# Editing a nanobody against flagellar protein FliT

Target, bacterial flagellar protein FliT: MEDLKQLLLRCEVYLQQGDWDKLTETLNGIGQEHFKKLDLQTAQECLRIIEHLIAEGERARNKLAESLVNLKRFKEGYGI

Starting nanobody (numbered sequentially, not by an antibody scheme): EVQLVESGGGLVQPGRSLTLSCAASGFTISYDRMGWYRQAPGKQRELVAVILDDPTAMADSVKGRFTISRDNAKNSIYLQMNSLRPEDTALYYCAAYESLSGPQKRYWGQGTQVTVSS

The two are predicted to dock like this:
């Protein structure tokens, strides 16, 4: 079983690549067992990565929403 | 103040190897992850590899060819690049991540150029 730090580093790579399928698959493989072996320093390291992944994921979601709004306005400009 | 200095870039033929180095100063690199990014002309900067302590992750495009490593005694990370291809041509940047609260911030080096060409 891959440890939590390694899983989270892979998540960071997939997020940066925009590979949402691999990101979701990797996240689905994280369970409570991964959290039961952590000392405090490792838990803090993992939490910092998790917070970064959440922030970057929200940024990507917001950018997509903005692009779709712009596309909708463009479509309305052509009377479609 | 944090400084990251990359070195080891150069002009090499396809199929050859290079090792990039990133020396950190004004900061001990043991607290959070570090990484290598690259930027080819006209493209966005992309993540190549990231390392925390021992665990690493690599971009799919370089998996099996590149290896990232860390030497805490020298306060440095390295990128071993094997089987280089012309599409690996880019300016390679070292990055260190801020581990404390506030805006998520990365510190960047000035970059080292890697050119893979016949």
């Amino acid at each position: 079983m891959e440890d939590l730090k390694q899983l989270l580093l892979r998540c960071e790579v997939y997020l940066q690549q925009g590979d949402w399928d691999k990101l979701t698959e990797t996240l689905n493989g994280i369970g409570q067992e991964h959290f039961k072996k952590l000392d405090l320093q490792t838990a803090q390291e993992c939490l910092r990565i998790i917070e970064h992944l959440i922030a970057e994921g929200e940024r990507a979601r917001n950018k997509l929403a903005e692009s779709l709004v712009n596309l909708k306005r463009f479509k309305e400009g052509y009377g479609i | 103040e944090v400084q990251l200095v990359e070195s080891g870039g150069g002009l090499v033929q396809p199929g050859r190897s290079l090792t990039l180095s990133c020396a950190a100063s004004g900061f001990t690199i043991s607290y959070d992850r570090m990484g290598w990014y690259r930027q080819a002309p006209g493209k966005q900067r992309e993540l190549v590899a990231v390392i925390l302590d021992d665990p690493t992750a690599m971009a799919d495009s370089v998996k099996g060819r590149f290896t990232i490593s860390r030497d805490n005694a020298k306060n440095s990370i390295y990128l071993q690049m094997n089987s280089l291809r012309p599409e690996d041509t880019a300016l390679y940047y070292c990055a260190a991540y801020e581990s404390l609260s506030g805006p998520q911030k990365r510190y960047w080096g000035q970059g080292t150029q890697v050119t893979v060409s016949s």

None of these binders has been made or tested, so all structures and binding effects are predictions.

1. What does V50T/R106L do to the starting nanobody? Prediction: the modelled interaction gets much weaker. Before the edits, the binder's Val50 in CDR2 rests against target Leu9, while its Arg106 in CDR3 only grazes target Gln16. The variant cannot be placed reliably on FliT, so its contacts are unknown. Threonine may put an unwelcome hydroxyl beside the leucine, but either edit could be responsible. The starting design is kept.

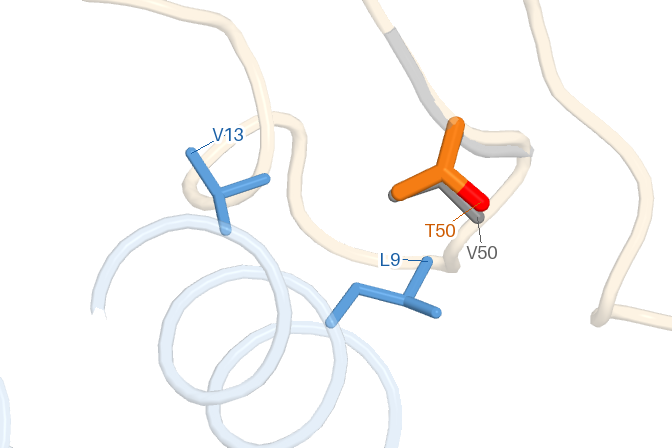
V50T, overlaid on the earlier design's pose, with the old side chain in gray, the new one in orange and target Leu9 and Val13 in blue. The close-ups each come from a single predicted structure, whose polar contacts are dashed; the discussion ignores those that don't recur across predictions.

2. How does the starting design respond to R33F/R106H? Prediction: a large loss, and neither edit is kept. The binder's Arg33 in CDR1 forms a salt bridge with target Glu12, hydrogen-bonds to His52 and lies against Ile49. Phenylalanine can supply neither polar bond, which is a plausible cause. However, the model finds no dependable binding position for this variant, and binder position 106 changes as well.

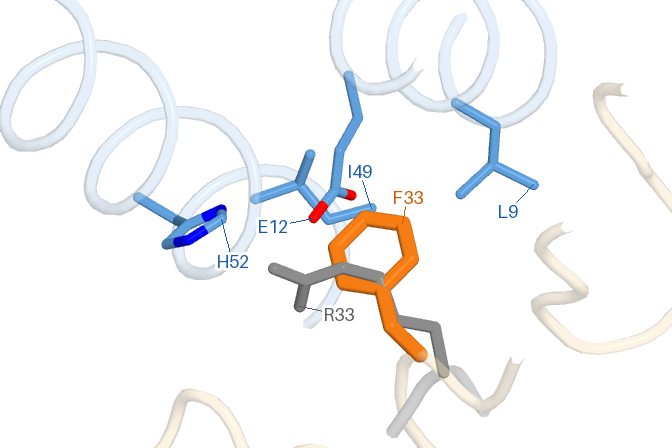
R33F, overlaid on the earlier design's pose, with target Leu9, Glu12, Ile49 and His52.

3. What happens with P55A in CDR2? Prediction: the variant is expected to be a much stronger binder. The binder's Pro55 touches Lys5, Gln6 and Leu9 on a target helix. Alanine keeps the first two contacts and gives up the third, so added contact does not explain the gain. A methyl group may fit more comfortably than the proline ring, or the freer backbone may let the loop settle. P55A is carried forward.

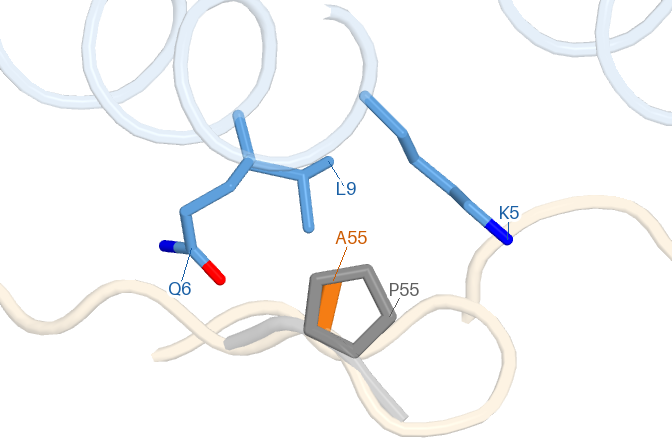
P55A beside target Lys5, Gln6 and Leu9.

4. What follows from adding D32N/E98V? Prediction: the modelled interaction gets stronger. The binder's Asp32 in CDR1 has a salt bridge with target Arg48, whereas Asn32 makes no lasting contact here, and neither residue at CDR3 position 98 makes one. Binder Tyr31 now meets target Gln41 and Glu45, and binder Arg33 reaches target Leu9, although binder Tyr97 loses a hydrogen bond to target His52. Removing two negative charges may help the loops reseat, but the credit cannot be divided. Both edits join the best design so far.

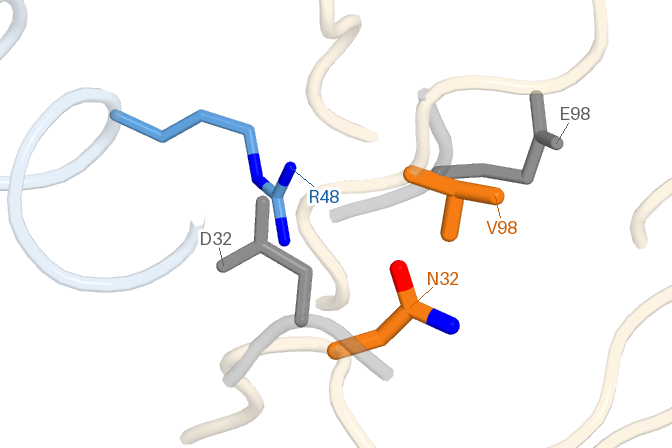
D32N/E98V, shown with target Arg48.

5. What is the effect of M58Y? Prediction: binding is expected to stay about the same. Methionine at this CDR2 position only brushes target Val13, and so does tyrosine, which suggests that the side chain contributes little. Binder Asp60 loses its packing against target Gln17 at no evident cost. Met58 stays in the binder.

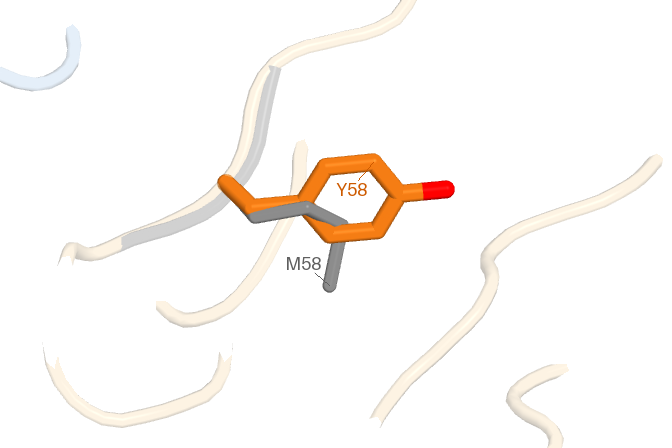
M58Y, with no target residue near enough to be drawn.

6. How does Q104E in CDR3 fare? Prediction: a gain in binding. The binder's Gln104 simply lies against target Arg48, while glutamate, similar in size but negatively charged, forms a salt bridge with it. The same arginine gains hydrogen bonds with binder Asn32 and the backbone of binder Tyr97, and that tyrosine packs against target His52. The charge pair probably helps hold the arginine where several binder residues can use it. Q104E is carried forward.

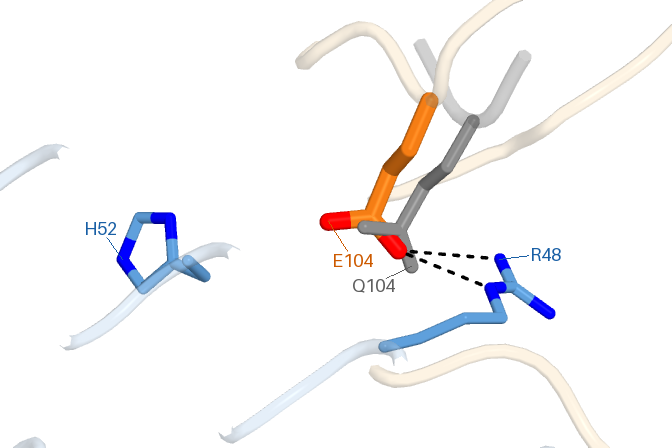
Q104E with target Arg48 and His52.

7. What does Y31T/S101G do? Prediction: the effect is negative. The binder's Tyr31 in CDR1 leans on target Gln41 and makes a backbone hydrogen bond to Arg48, whereas the shorter threonine hardly reaches either. Binder Asn32 and Tyr97 also lose their hydrogen bonds to that arginine, and binder Asp60 loses one to target Gln17. CDR3 position 101 has no stable contact before or after, so the missing ring is the likelier cause, though glycine could also loosen its loop. Both edits are dropped.

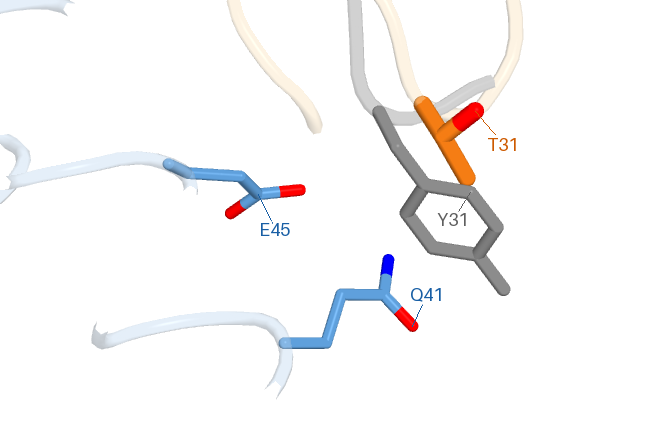
Y31T near target Gln41 and Glu45.

8. What comes of Y31N/V50A? Prediction: the modelled interaction gets weaker. Binder Asn31 keeps the backbone bond to target Arg48, hydrogen-bonds to Gln41 and touches Glu45, and binder Ala50 still meets target Leu9. The visible losses lie elsewhere: binder Leu52 leaves target Ile49, and framework Asp60 loses its hydrogen bonds to target Gln17. The smaller side chains may shift how the nanobody sits, with neither singled out. The best design so far is unchanged.

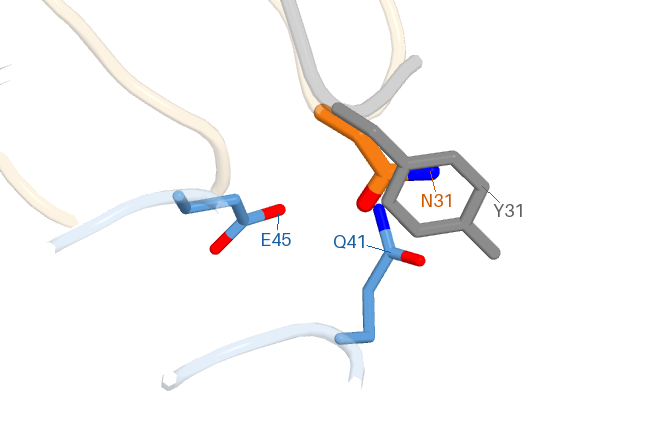
Y31N near target Gln41 and Glu45.

9. How does the design respond to V50A/A55G? Prediction: a large loss. Binder Val50 and Ala55 normally sit against target Leu9, Lys5 and Gln6, but their trimmed replacements only skim that helix. Hydrogen bonding to target Gln17 passes from binder Asp60 to binder Glu46 and the Leu47 backbone. CDR2 seems to lose its snug fit, and glycine may add unhelpful flexibility. Neither edit is kept.

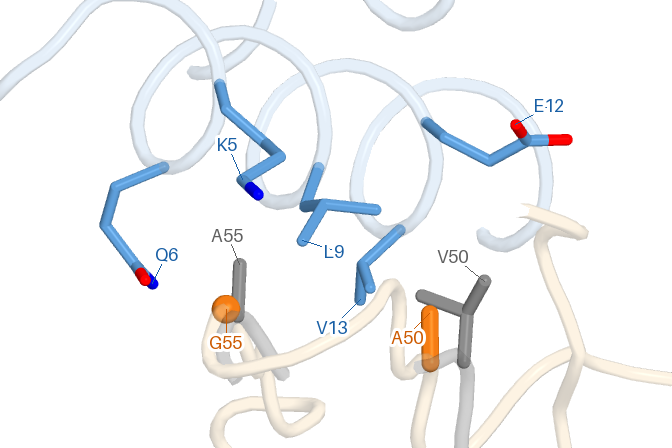
V50A/A55G with target Lys5, Gln6, Leu9, Glu12 and Val13.

10. What does Y31D do on its own? Prediction: this is expected to be a weaker binder. Aspartate hydrogen-bonds to target Gln41, but lacks tyrosine's packing and backbone bond to target Arg48, and brings a negative charge close to target Glu45. Binder Asn32, Leu52 and Asp60 also lose contacts. Repulsion may contribute, yet the variants with neutral threonine and asparagine fall behind too, so loss of the aromatic ring is a reading that fits all three. The binder keeps Tyr31.

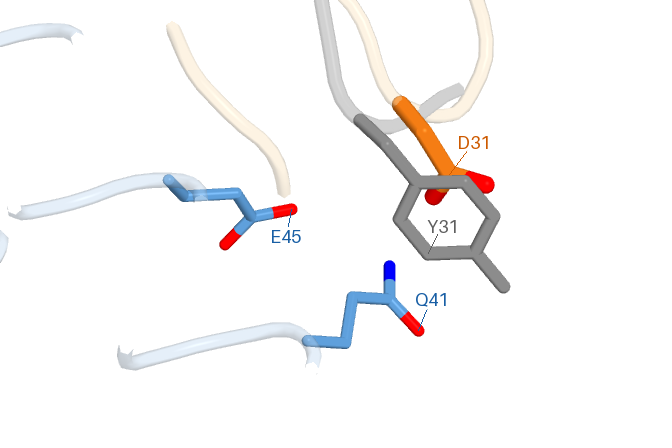
Y31D near target Gln41 and Glu45.

11. What is the result of L52W/A55S? Prediction: the modelled interaction gets much weaker. The binder's Leu52 in CDR2 contacts target Lys5, Glu45 and Ile49, and tryptophan extends this to Leu9 and Arg48. Binder Ser55 touches the same residues as alanine, while binder Asp60 loses a hydrogen bond to target Gln17. Broader contact need not mean a better fit: the indole may be too bulky, or the serine hydroxyl poorly accommodated. The pair is set aside.

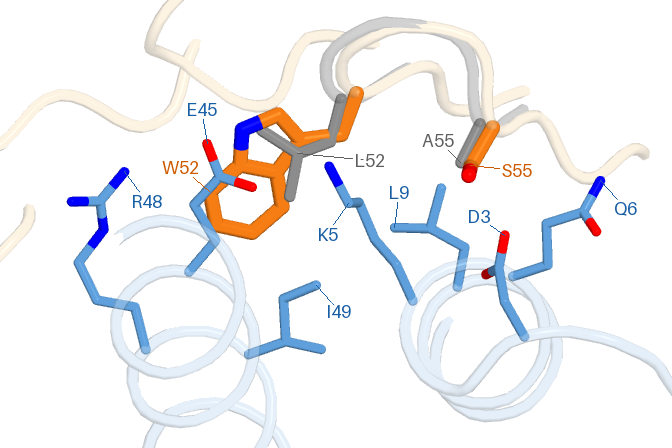
L52W/A55S with target residues including Lys5, Gln6, Leu9, Glu45, Arg48 and Ile49.

12. How does A55L alone fare? Prediction: the effect is strongly negative. Leucine meets target Lys5 and Gln6 just as alanine does, but contacts change across the interface. Binder Asn32, Leu52 and Asp60 lose contacts with target Arg48, Ile49 and Gln17 respectively, while binder Leu47 and Tyr97 gain hydrogen bonds to target Gln17 and Glu12. Together with step 3, this suggests a tight spot where extra bulk displaces the nanobody. The binder keeps Ala55.

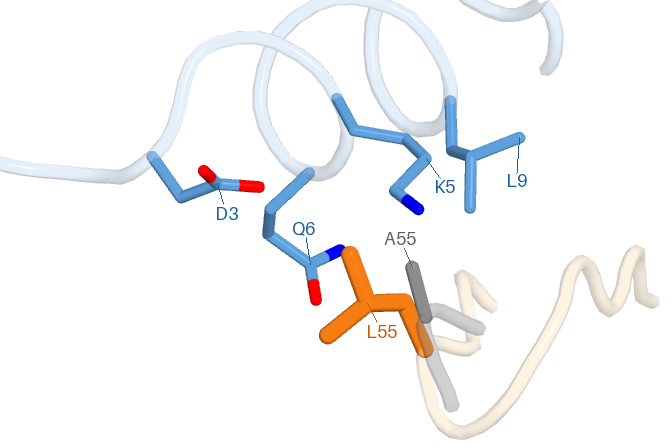
A55L beside target Asp3, Lys5, Gln6 and Leu9.

13. What happens with D53R/L100E? Prediction: a loss in binding. The binder's Asp53 in CDR2 lies between opposite target charges, pairing with Lys5 while close to Glu45. Arginine reverses this, pairing with Glu45 while close to Lys5, and also contacts target Gln41 and Thr42. Binder Asp54 takes over the lysine salt bridge, but binder Tyr31, Asn32 and Arg33 all lose contacts. The swap may disturb CDR1, although the new charge at CDR3 position 100 could matter even without a lasting contact before or after. Neither edit goes forward.

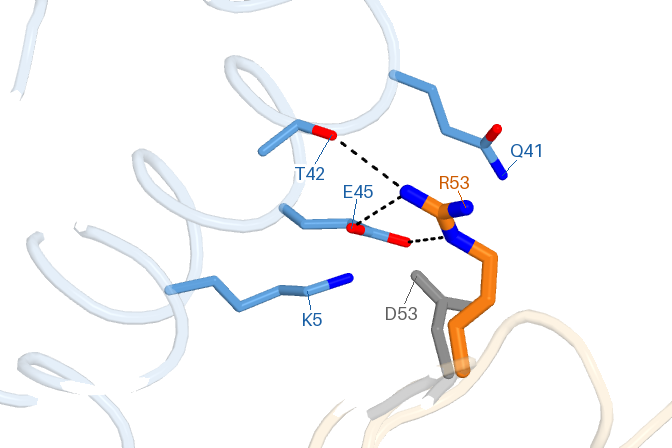
D53R among target Lys5, Gln41, Thr42 and Glu45.

14. What does A57Q bring? Prediction: a much weaker binder is expected. The binder's Ala57 in CDR2 sits against target Leu9 and Arg10. Glutamine retains those contacts and adds hydrogen bonds to target Glu2 and Gln6. In exchange, binder Thr56 loses its backbone bond to target Gln6, and binder Asp60 its bonds to target Gln17. The longer side chain probably makes its new bonds at the expense of the overall fit. The edit is dropped.

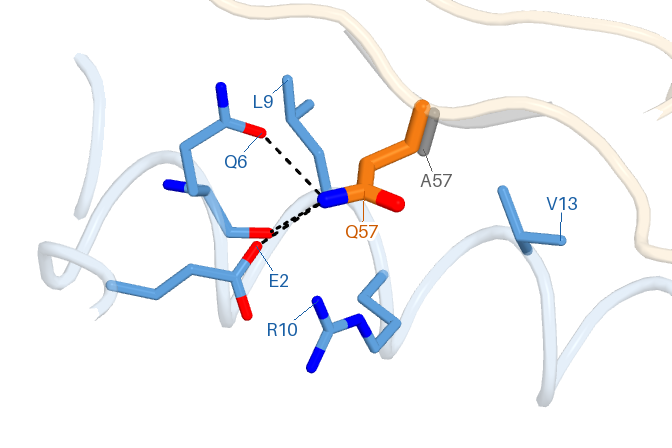
A57Q with target Glu2, Gln6, Leu9, Arg10 and Val13.

15. What is the effect of M58I/S99K? Prediction: the modelled interaction is essentially unchanged. Before and after, binder position 58 only grazes target Val13, and CDR3 position 99 only grazes target Arg48. Binder Arg33 loses contact with target Ile49 with no clear penalty. Both edited positions appear peripheral in this design, and the best design so far stands.

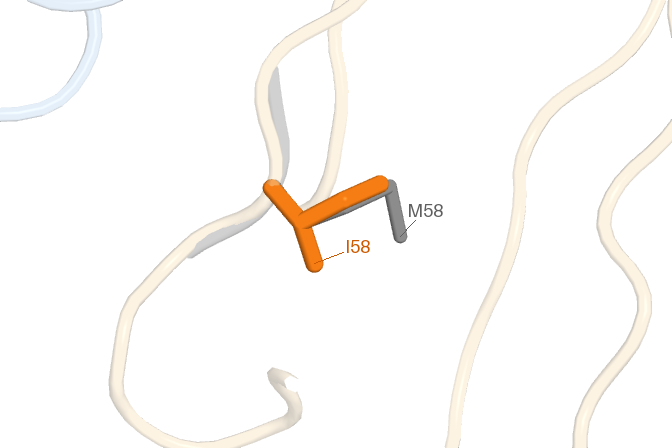
M58I, with no target residue near enough to be drawn.

16. What follows from A55L/E104F? Prediction: a large loss, with no trustworthy placement on FliT from which to read new contacts. The edits replace the small side chain facing target Lys5 and Gln6 and remove the charge that pairs with target Arg48. A55L alone gives a large predicted loss in step 12, so any further cost of losing the salt bridge is plausible but unproven. Neither edit is kept.

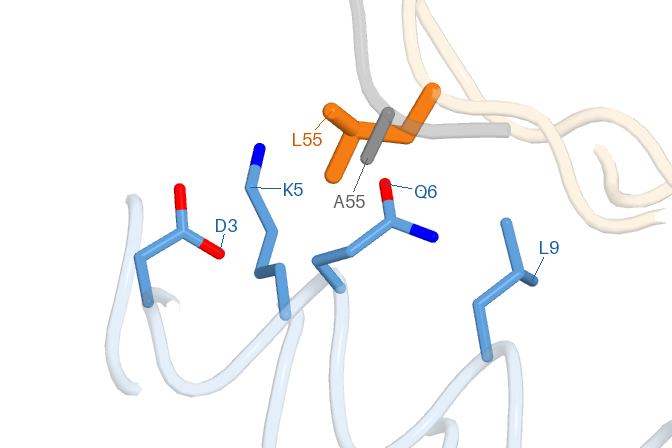
A55L beside target Asp3, Lys5, Gln6 and Leu9.

The best design overall is the one from step 6, carrying D32N/P55A/E98V/Q104E. Its predicted binding is much stronger than that of the start, and its interface is modelled with confidence.

Final nanobody: EVQLVESGGGLVQPGRSLTLSCAASGFTISYNRMGWYRQAPGKQRELVAVILDDATAMADSVKGRFTISRDNAKNSIYLQMNSLRPEDTALYYCAAYVSLSGPEKRYWGQGTQVTVSS

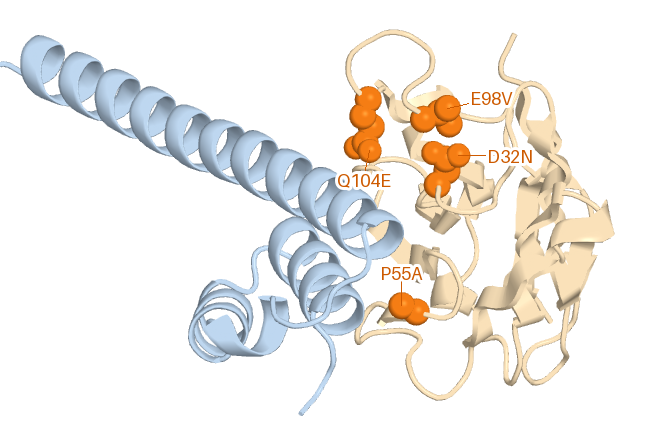
The whole final complex, with FliT in pale blue, the nanobody in pale orange and the side chains changed by D32N/P55A/E98V/Q104E as orange spheres.

Against the target helix bearing Lys5, Gln6, Leu9 and Arg10, the predictions favor a compact, largely nonpolar CDR2 surface. Alanine at binder positions 55 and 57 has the clearest support: proline or leucine at 55 and glutamine at 57 all fare far worse. Binder Val50 and Leu52 supply medium-sized hydrophobic side chains and seem worth keeping, though they are changed only in paired edits.

Around target Arg48, the predictions favor glutamate at binder position 104, supported by hydrogen bonds from Asn32 and the backbones of Tyr31 and Tyr97. Tyrosine is preferred at binder position 31 over the smaller polar residues tried, and Asn32 and Val98 are favored as a pair. The final model also relies on salt bridges from binder Arg33, Asp53 and Asp60 to target Glu12, Lys5 and Lys22 respectively, and on framework Leu47 lying against target Val13 and Gln16. Binder positions 58 and 99 tolerate the edits tried.

The predictions argue against crowding or hollowing out the CDR2 surface, and against adding local contacts that cost the binder its existing hydrogen bonds to target Arg48 and Gln17.